# Reading a minibinder's interface with a lipocalin-like protein

The binder covers a surface made of strands, the loops beside them and a helical stretch, where aromatic and aliphatic side chains mix with polar groups. This surface belongs to a lipocalin-like domain-containing protein from Flavobacterium, and the sequence shown may be just one domain of it.

Target sequence: MKYIYSLIIISLLSSCFKTGNNQTSKVEKENLNDIKSENIIGSWNFIETRDINGKKLDNYEGSFGTVQATGPKLIYKANFTYEKIFTPKNTDIGNWKFNSKTNTIEQDLYIDSTDFVGKDLIRQKLAIKSVDGKYYERIEDRIIKMEKDEMLIDNRGLVDVYKKEKK

Starting binder, 65 residues with three helices: MSEEARKAFRAFRREVGQAEMAGGDPDNDDLWDKAAEAGESFDPDVRKFFMGYVEQYIERFRRRR

Computed backbone of the complex, before any changes:
Amino acid sequence: MKYIYSLIIISLLSSCFKTGNNQTSKVEKENLNDIKSENIIGSWNFIETRDINGKKLDNYEGSFGTVQATGPKLIYKANFTYEKIFTPKNTDIGNWKFNSKTNTIEQDLYIDSTDFVGKDLIRQKLAIKSVDGKYYERIEDRIIKMEKDEMLIDNRGLVDVYKKEKK
Amino acid sequence: MSEEARKAFRAFRREVGQAEMAGGDPDNDDLWDKAAEAGESFDPDVRKFFMGYVEQYIERFRRRR
């Protein structure tokens, strides 16, 4: 009945995770001196996932099996709303802000309180009611490196690479 | 609810999305077994809720193709 979840998944990810995070133990300002919200505003296309050595991965071991190294399109709007688009029918929406102390995009993911899954999240206090009367789940994405048109996001020790869409 | 459980919920949702993007149809038996492993260390009530969430989410994913 009870299985060893942490041994299988953690051991594989821990091996990849340890080296990547150690090479950037402190966020050093690489090309952008200080990351600011206006640097994040825009549309970002997923390019690839890299291991700790910078090697492109076609797939990797996720928490629930082998996953193809794909990622959503990210849209961060100036009005501090966001979309994270996996498919047209699987899109996260909500509010975002940037925490410059931790170089973290803090996203309040909108939870549909009429949906069975949403009701369960609310009952378990994973989705919290905001001042606007709607329910949100906090999701955080740490920026490892930011350039004018490139953003590297921490993915449990791996690195997800995004490029800003040009106008 | 524990931070471990919160991370499992987020990871599960992301990995289902990645499977959709790859044009694959995630093997529901693999997802169920892996979710059961992920929830093994949860308190019994939290584990029951997590497995119910996983079941409902897989059903929605299957219908969305």

All structures and outcomes here are computed, and none is measured in an experiment. Each step introduces mutations into the template, the best binder so far, and is judged against it. The starting binder is the first template.

## Helix 1 and the target's Phe64 loop

Problem 1. What does A8E, early in helix 1, do to predicted affinity?

Solution. Predicted affinity falls, and the template stays. The binder's Ala8 only grazes the target's Phe64, and with glutamate the model cannot place the binder reliably. A longer, charged side chain may be a poor neighbour for that nonpolar ring.

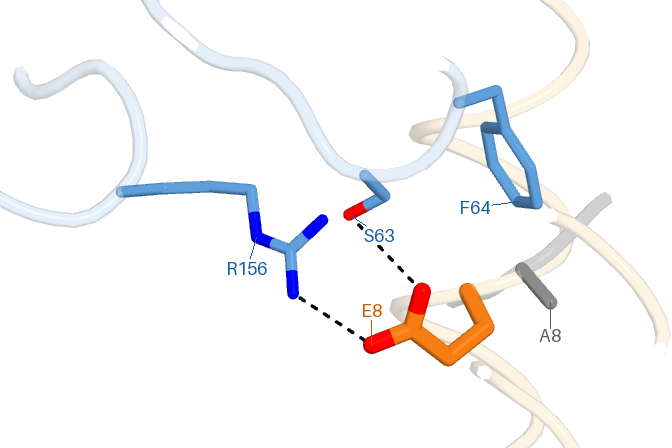
A8E near the target's Ser63, Phe64 and Arg156, with the old side chain gray, the new one orange and target residues blue. Here and below, any dashes link polar atoms that lie close in one sampled model; only those that persist from model to model count as bonds in the text.

Problem 2. How does A8G fare at the same position?

Solution. Again predicted affinity falls, so alanine remains. The binding arrangement becomes uncertain. Losing a light touch on the target's Phe64 seems a small change, but glycine also makes helices more flexible, which may matter more.

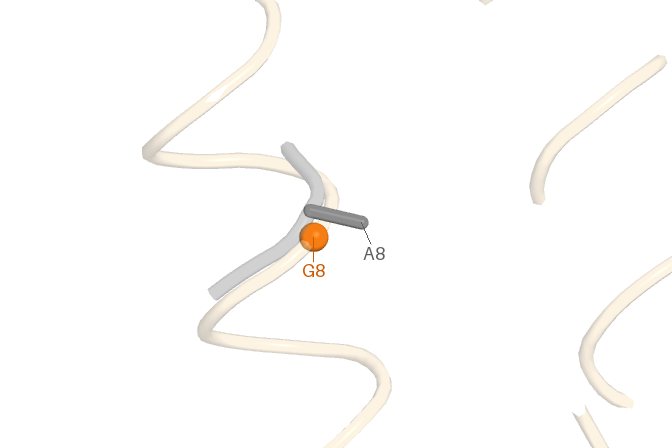
A8G, with no target residue close enough to be drawn.

Problem 3. What follows from E15H, midway along helix 1?

Solution. The mutation lowers predicted affinity and is dropped. The binder's Glu15 lies against the target's Gly62, Ser63, Phe64 and Val67, and hydrogen-bonds to the backbone of Ser63 and Phe64. The histidine variant has no dependable placement. Its rigid ring probably cannot reach those backbone groups as a flexible glutamate does.

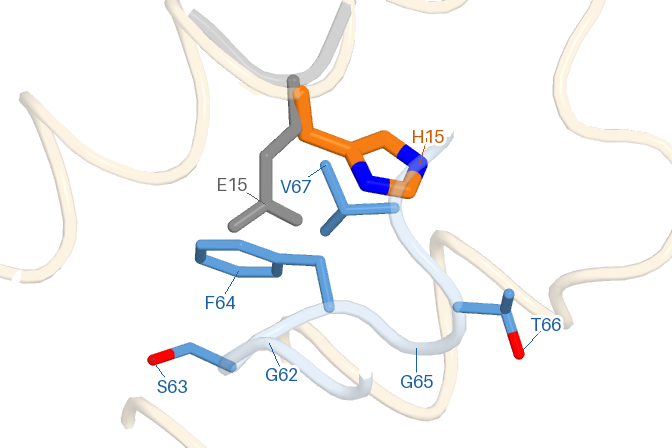
E15H beside the target's loop from Gly62 to Val67.

## The far end of helix 1 and the neighbouring strands

Problem 4. How do M21A in helix 1 and E37W in helix 2 act together?

Solution. Predicted affinity falls for the pair, and neither is kept. The binder's Met21 rests on the target's Thr70, Gly71, Pro72 and Phe86, while its Glu37 has no lasting contact. The variant's position is unresolved. Alanine plausibly leaves that patch uncovered, but this step cannot divide the blame.

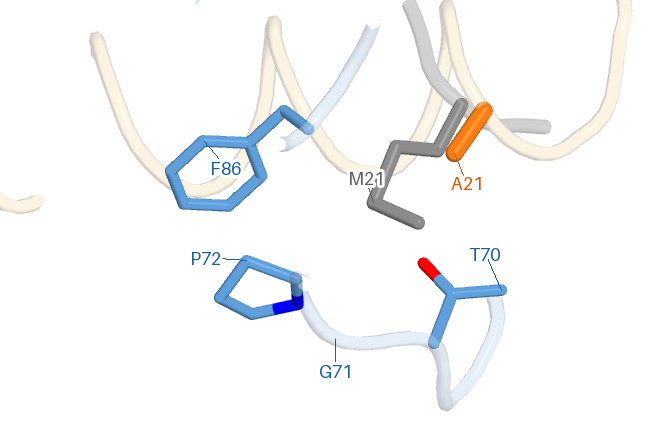
M21A with the target's Thr70, Gly71, Pro72 and Phe86.

Problem 5. And if M21H is combined with Y57A in helix 3?

Solution. This pair also brings a fall in predicted affinity, leaving the template unchanged. Histidine replaces a pliable, nonpolar methionine beside the target's Pro72 and Phe86, and alanine removes a ring that brushes the target's Asn90 and Val117. No trustworthy complex emerges, and either mutation could be responsible.

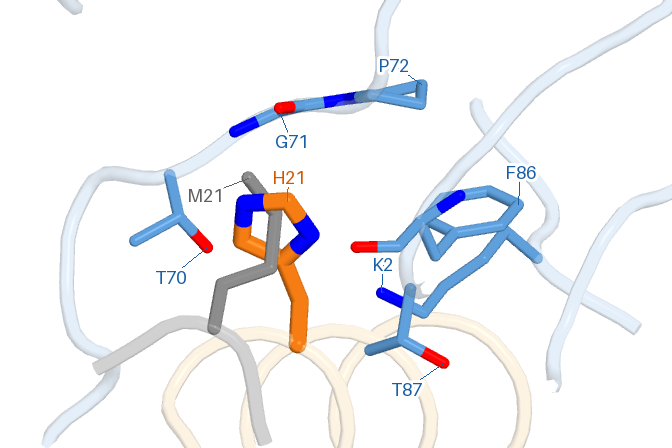
M21H among the target's Thr70, Gly71, Pro72, Phe86 and Thr87.

Problem 6. What is the effect of Q18N, which shortens a helix 1 side chain by one carbon?

Solution. Predicted affinity falls sharply, so glutamine stays. The binder's Gln18 hydrogen-bonds to the target's Tyr60 and to the backbone of Gln68 and Thr70, and it packs against Val67. With asparagine, the model finds no convincing fit. The amide is the same, which suggests that its exact reach matters.

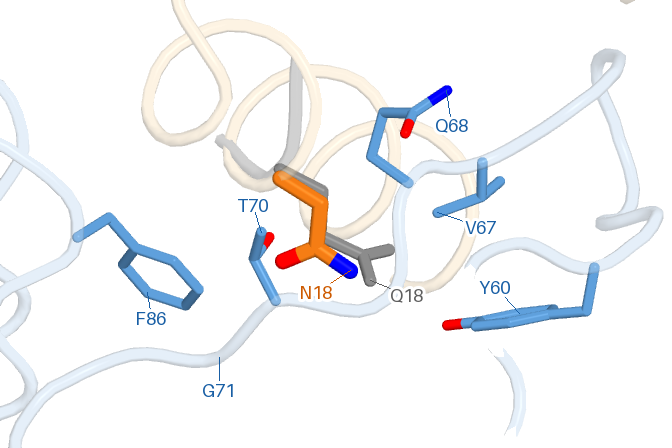
Q18N near the target's Tyr60, Val67, Gln68 and Thr70.

## Polar contacts along helix 1

Problem 7. What happens when E15Q removes a negative charge from helix 1?

Solution. Predicted affinity holds about steady, and the template keeps glutamate. The binder's Gln15 preserves the hydrogen bonds to the backbone of the target's Ser63 and Phe64, and still packs against Gly62, Phe64 and Val67. Elsewhere, the binder's Arg10 meets the target's Ile139, and its Met1 leaves the target's Leu126. Set beside histidine, this suggests that shape and hydrogen bonding count for more than charge here.

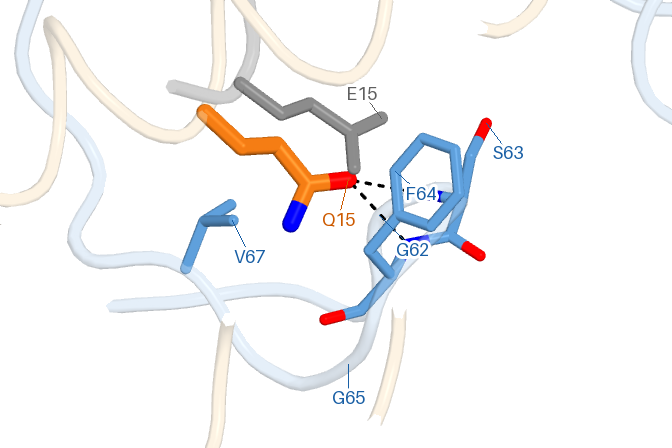
E15Q with the target's Gly62, Ser63, Phe64, Gly65 and Val67.

Problem 8. How does the binder respond to Q18R?

Solution. A large fall in predicted affinity rules it out. Arginine is longer than glutamine and positively charged, and its side chain donates hydrogen bonds without accepting them. The variant cannot be positioned with confidence. Since asparagine also fares badly, the site by the target's Tyr60 and Thr70 seems to need both glutamine's length and its amide.

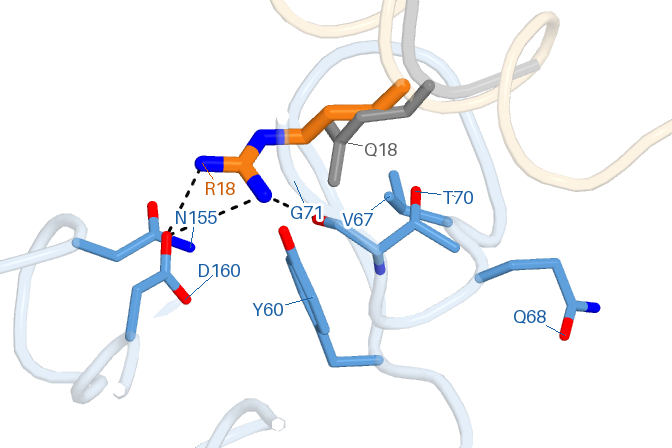
Q18R near the target's Tyr60, Val67, Gln68, Thr70, Asn155 and Asp160.

Problem 9. What comes of pairing E20P in helix 1 with Y53E in helix 3?

Solution. Predicted affinity falls steeply, and both are discarded. The binder's Glu20 hydrogen-bonds to the target's Asn90, and its Tyr53 covers the target's Val117 and Leu121. The variant has no settled binding mode. Proline could distort the helix, and glutamate could put charge against nonpolar side chains, but their effects cannot be separated.

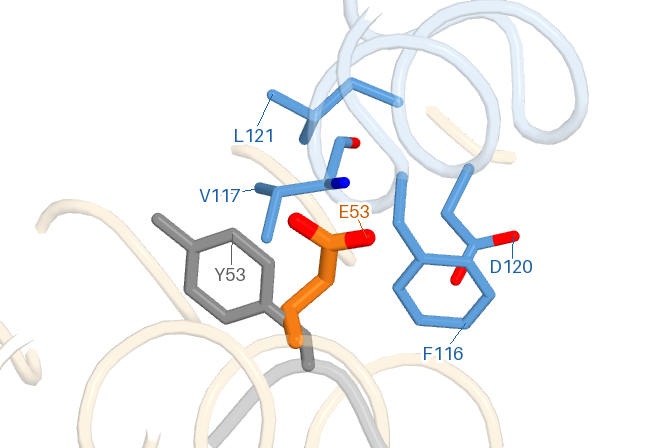
Y53E, laid onto the template's pose, with the target's Phe116, Val117, Asp120 and Leu121.

## Helix 2 and the surroundings of the target's Phe64

Problem 10. What does E37V do by itself in helix 2?

Solution. Predicted affinity falls, so glutamate is retained. The binder's Glu37 has no persistent target partner and the variant's placement is doubtful, so contacts do not explain the result. Valine may suit the helix poorly, or the lost charge may matter.

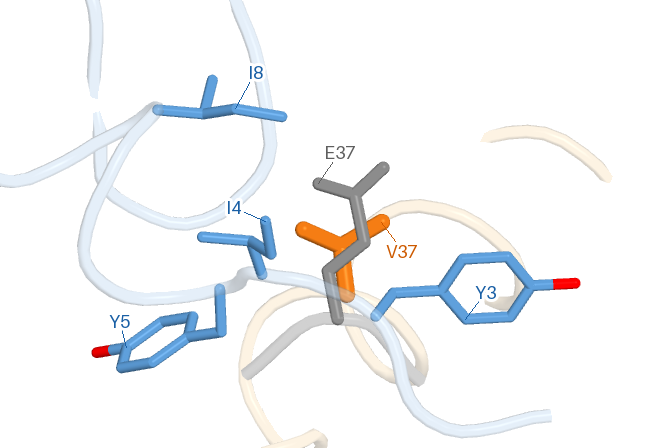
E37V, laid onto the template's pose, with the target's Tyr3, Ile4, Tyr5 and Ile8.

Problem 11. How does F12L, an aromatic-to-aliphatic swap in helix 1, turn out?

Solution. Predicted affinity is essentially unchanged, and the template stands. The binder's Leu12 packs against the target's Phe64 just as Phe12 does. Nonpolar bulk appears sufficient here, with no clear need for a ring.

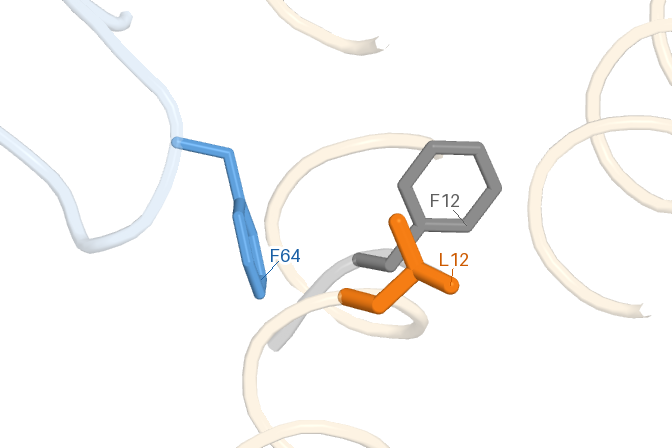
F12L next to the target's Phe64.

Problem 12. What results from E4D in helix 1 together with A35R in helix 2?

Solution. Together they make predicted affinity fall, and neither carries forward. The binder's Glu4 makes no regular contact, whereas its Ala35 sits against the target's Phe64. How the variant docks is unclear. Arginine may crowd the ring, although aspartate's weaker helix preference could also contribute.

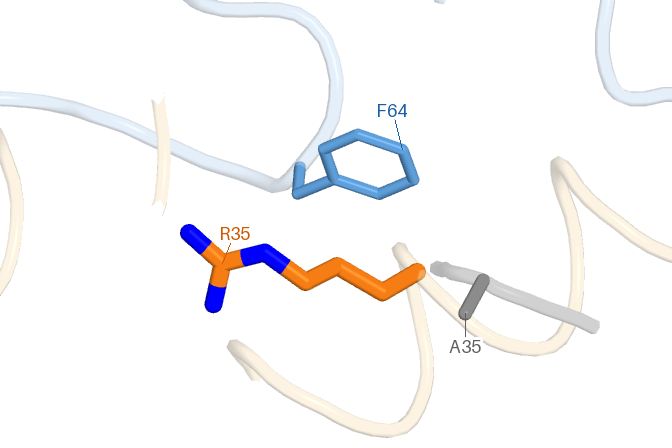
A35R, laid onto the template's pose, beside the target's Phe64.

## Helix 3 and the binder's framework

Problem 13. How do G24A, in the loop after helix 1, and R60Q, in helix 3, fare together?

Solution. Predicted affinity rises, and both mutations enter the template. The binder's Arg60 forms a salt bridge with the target's Asp115 and packs against Val117, whereas Gln60 hydrogen-bonds to Asp115. The binder's Tyr57 now packs on the target's Val117, while its Arg64 loses a hydrogen bond to the backbone of the target's Lys89.

Neither glycine nor alanine at position 24 makes steady contact. Alanine may stiffen the loop, or glutamine may let helix 3 settle differently, but neither can be credited alone.

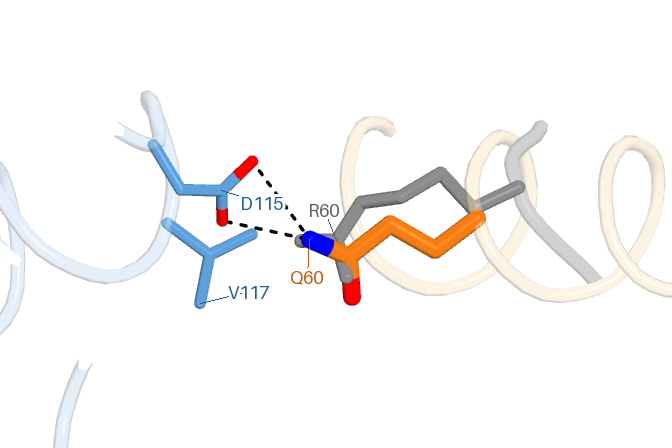
R60Q with the target's Asp115 and Val117.

Problem 14. On this template, what does A36Y in helix 2 do?

Solution. It raises predicted affinity and is carried forward. Neither alanine nor tyrosine here keeps contact with the target, but the binder shifts. Its Arg10 and Glu15 gain salt bridges to the target's Glu137 and Arg156, respectively, while its Arg14 comes close to the like-charged Arg156.

The binder's Phe9, Phe49 and Gln60 lose their respective contacts with the target's Leu126, Gln124 and Asp115. The benefit appears indirect, perhaps arising from altered packing within the binder.

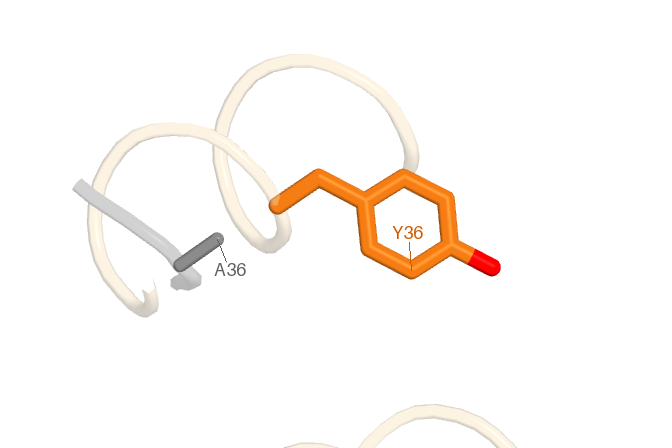
A36Y, with no target residue near enough to be drawn.

## The face of helix 1

Problem 15. What does A8G do in the template that now carries Tyr36?

Solution. Predicted affinity falls a long way, and alanine stays. Glycine, like alanine, just skims the target's Phe64, so the differences lie elsewhere. The binder's Arg13 trades the target's Asp92 for Glu137, and its Glu20 loses a hydrogen bond to the target's Thr87.

The binder's Phe9 and Phe49 regain the target's Leu126 and Gln124, and its Arg14 moves away from the target's Arg156, yet these changes do not compensate. A less stable helix would fit both glycine results.

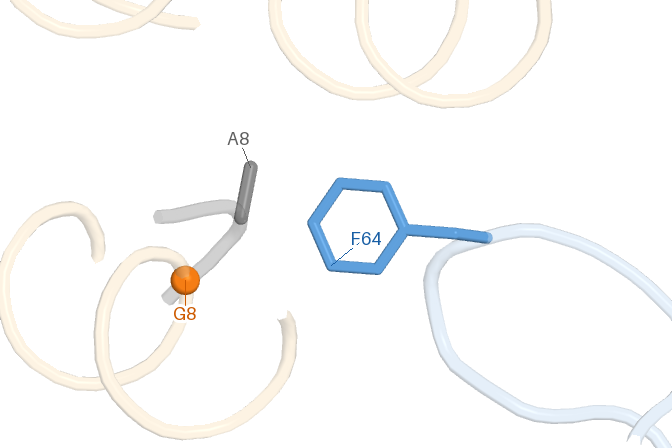
A8G beside the target's Phe64.

Problem 16. What is the outcome of A11I, roughly a turn further along helix 1?

Solution. Predicted affinity rises, and Ile11 joins the template. The binder's Ala11 only brushes the target's Ser63, Phe64 and Arg156, whereas isoleucine packs against Phe64 and Arg156. The larger nonpolar side chain probably fills spare room. The binder's Arg14 also ceases to sit near the target's Arg156, which may ease repulsion.

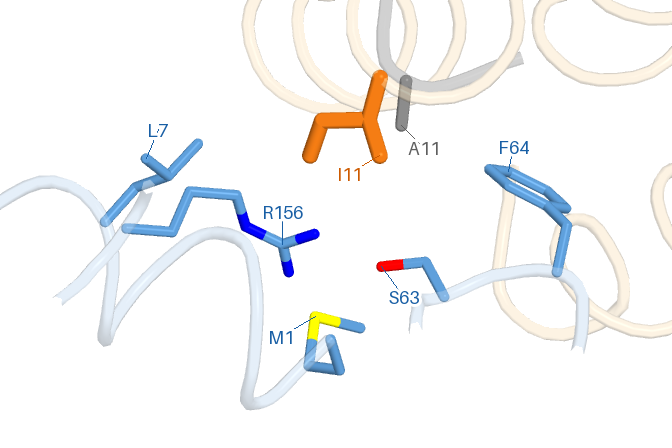
A11I with nearby target residues, including Ser63, Phe64 and Arg156.

Problem 17. How does M21A alone affect this template?

Solution. Predicted affinity falls, so methionine is kept. Its packing against the target's Thr70, Gly71, Pro72 and Phe86 dwindles to alanine's faint contacts with Thr70, Phe86 and Thr87. The binder's Arg14 gains contact with the target's Asn155, without offsetting the loss. This isolated mutation supports the inference that the patch needs a sizeable side chain.

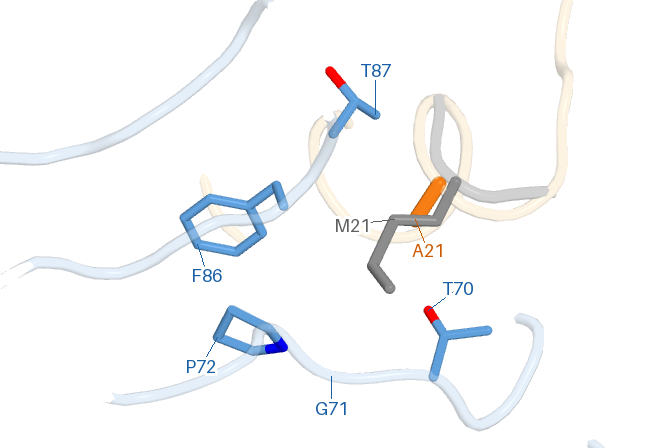
M21A with the target's Thr70, Gly71, Pro72, Phe86 and Thr87.

## What this target wants from a binder

The best design comes from step 16 and carries A11I, G24A, A36Y and R60Q. Its predicted affinity is far above that of the start, and its interface is modelled with confidence.

Final binder: MSEEARKAFRIFRREVGQAEMAGADPDNDDLWDKAYEAGESFDPDVRKFFMGYVEQYIEQFRRRR

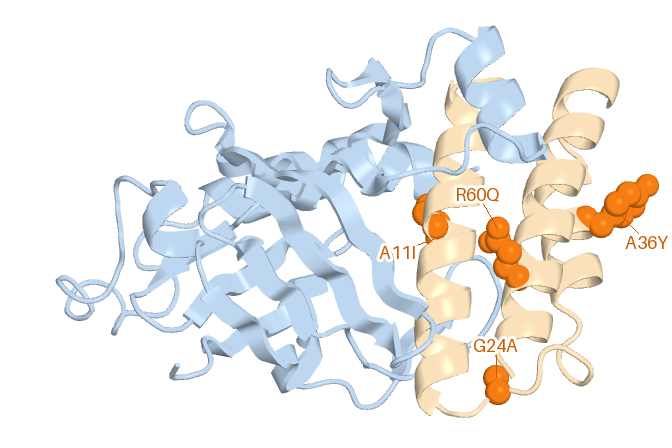
The whole final complex, with the target pale blue, the binder pale orange and the side chains that differ from the start as orange spheres.

The predictions favor nonpolar cover for the target's Phe64, with isoleucine at binder position 11 and phenylalanine or leucine at 12. They favor glutamate or glutamine at 15 for the backbone of that loop, glutamine at 18 for the target's Tyr60 and Thr70, and methionine at 21 for the patch around the target's Pro72 and Phe86.

In the final model, the binder's Glu20 hydrogen-bonds to the target's Thr87 and Asn90, and its Phe49, Tyr53 and Gln56 cover the target's stretch from Asp115 to Leu121, though no step tests these residues singly. The predictions also favor Tyr36 and the Ala24–Gln60 pair, for reasons that may be indirect.

They argue against glycine or glutamate at binder position 8, histidine at 15, asparagine or arginine at 18, alanine at 21 and valine at 37. Proline at 20, arginine at 35 and glutamate at 53 are suspect, but each appears only alongside another mutation.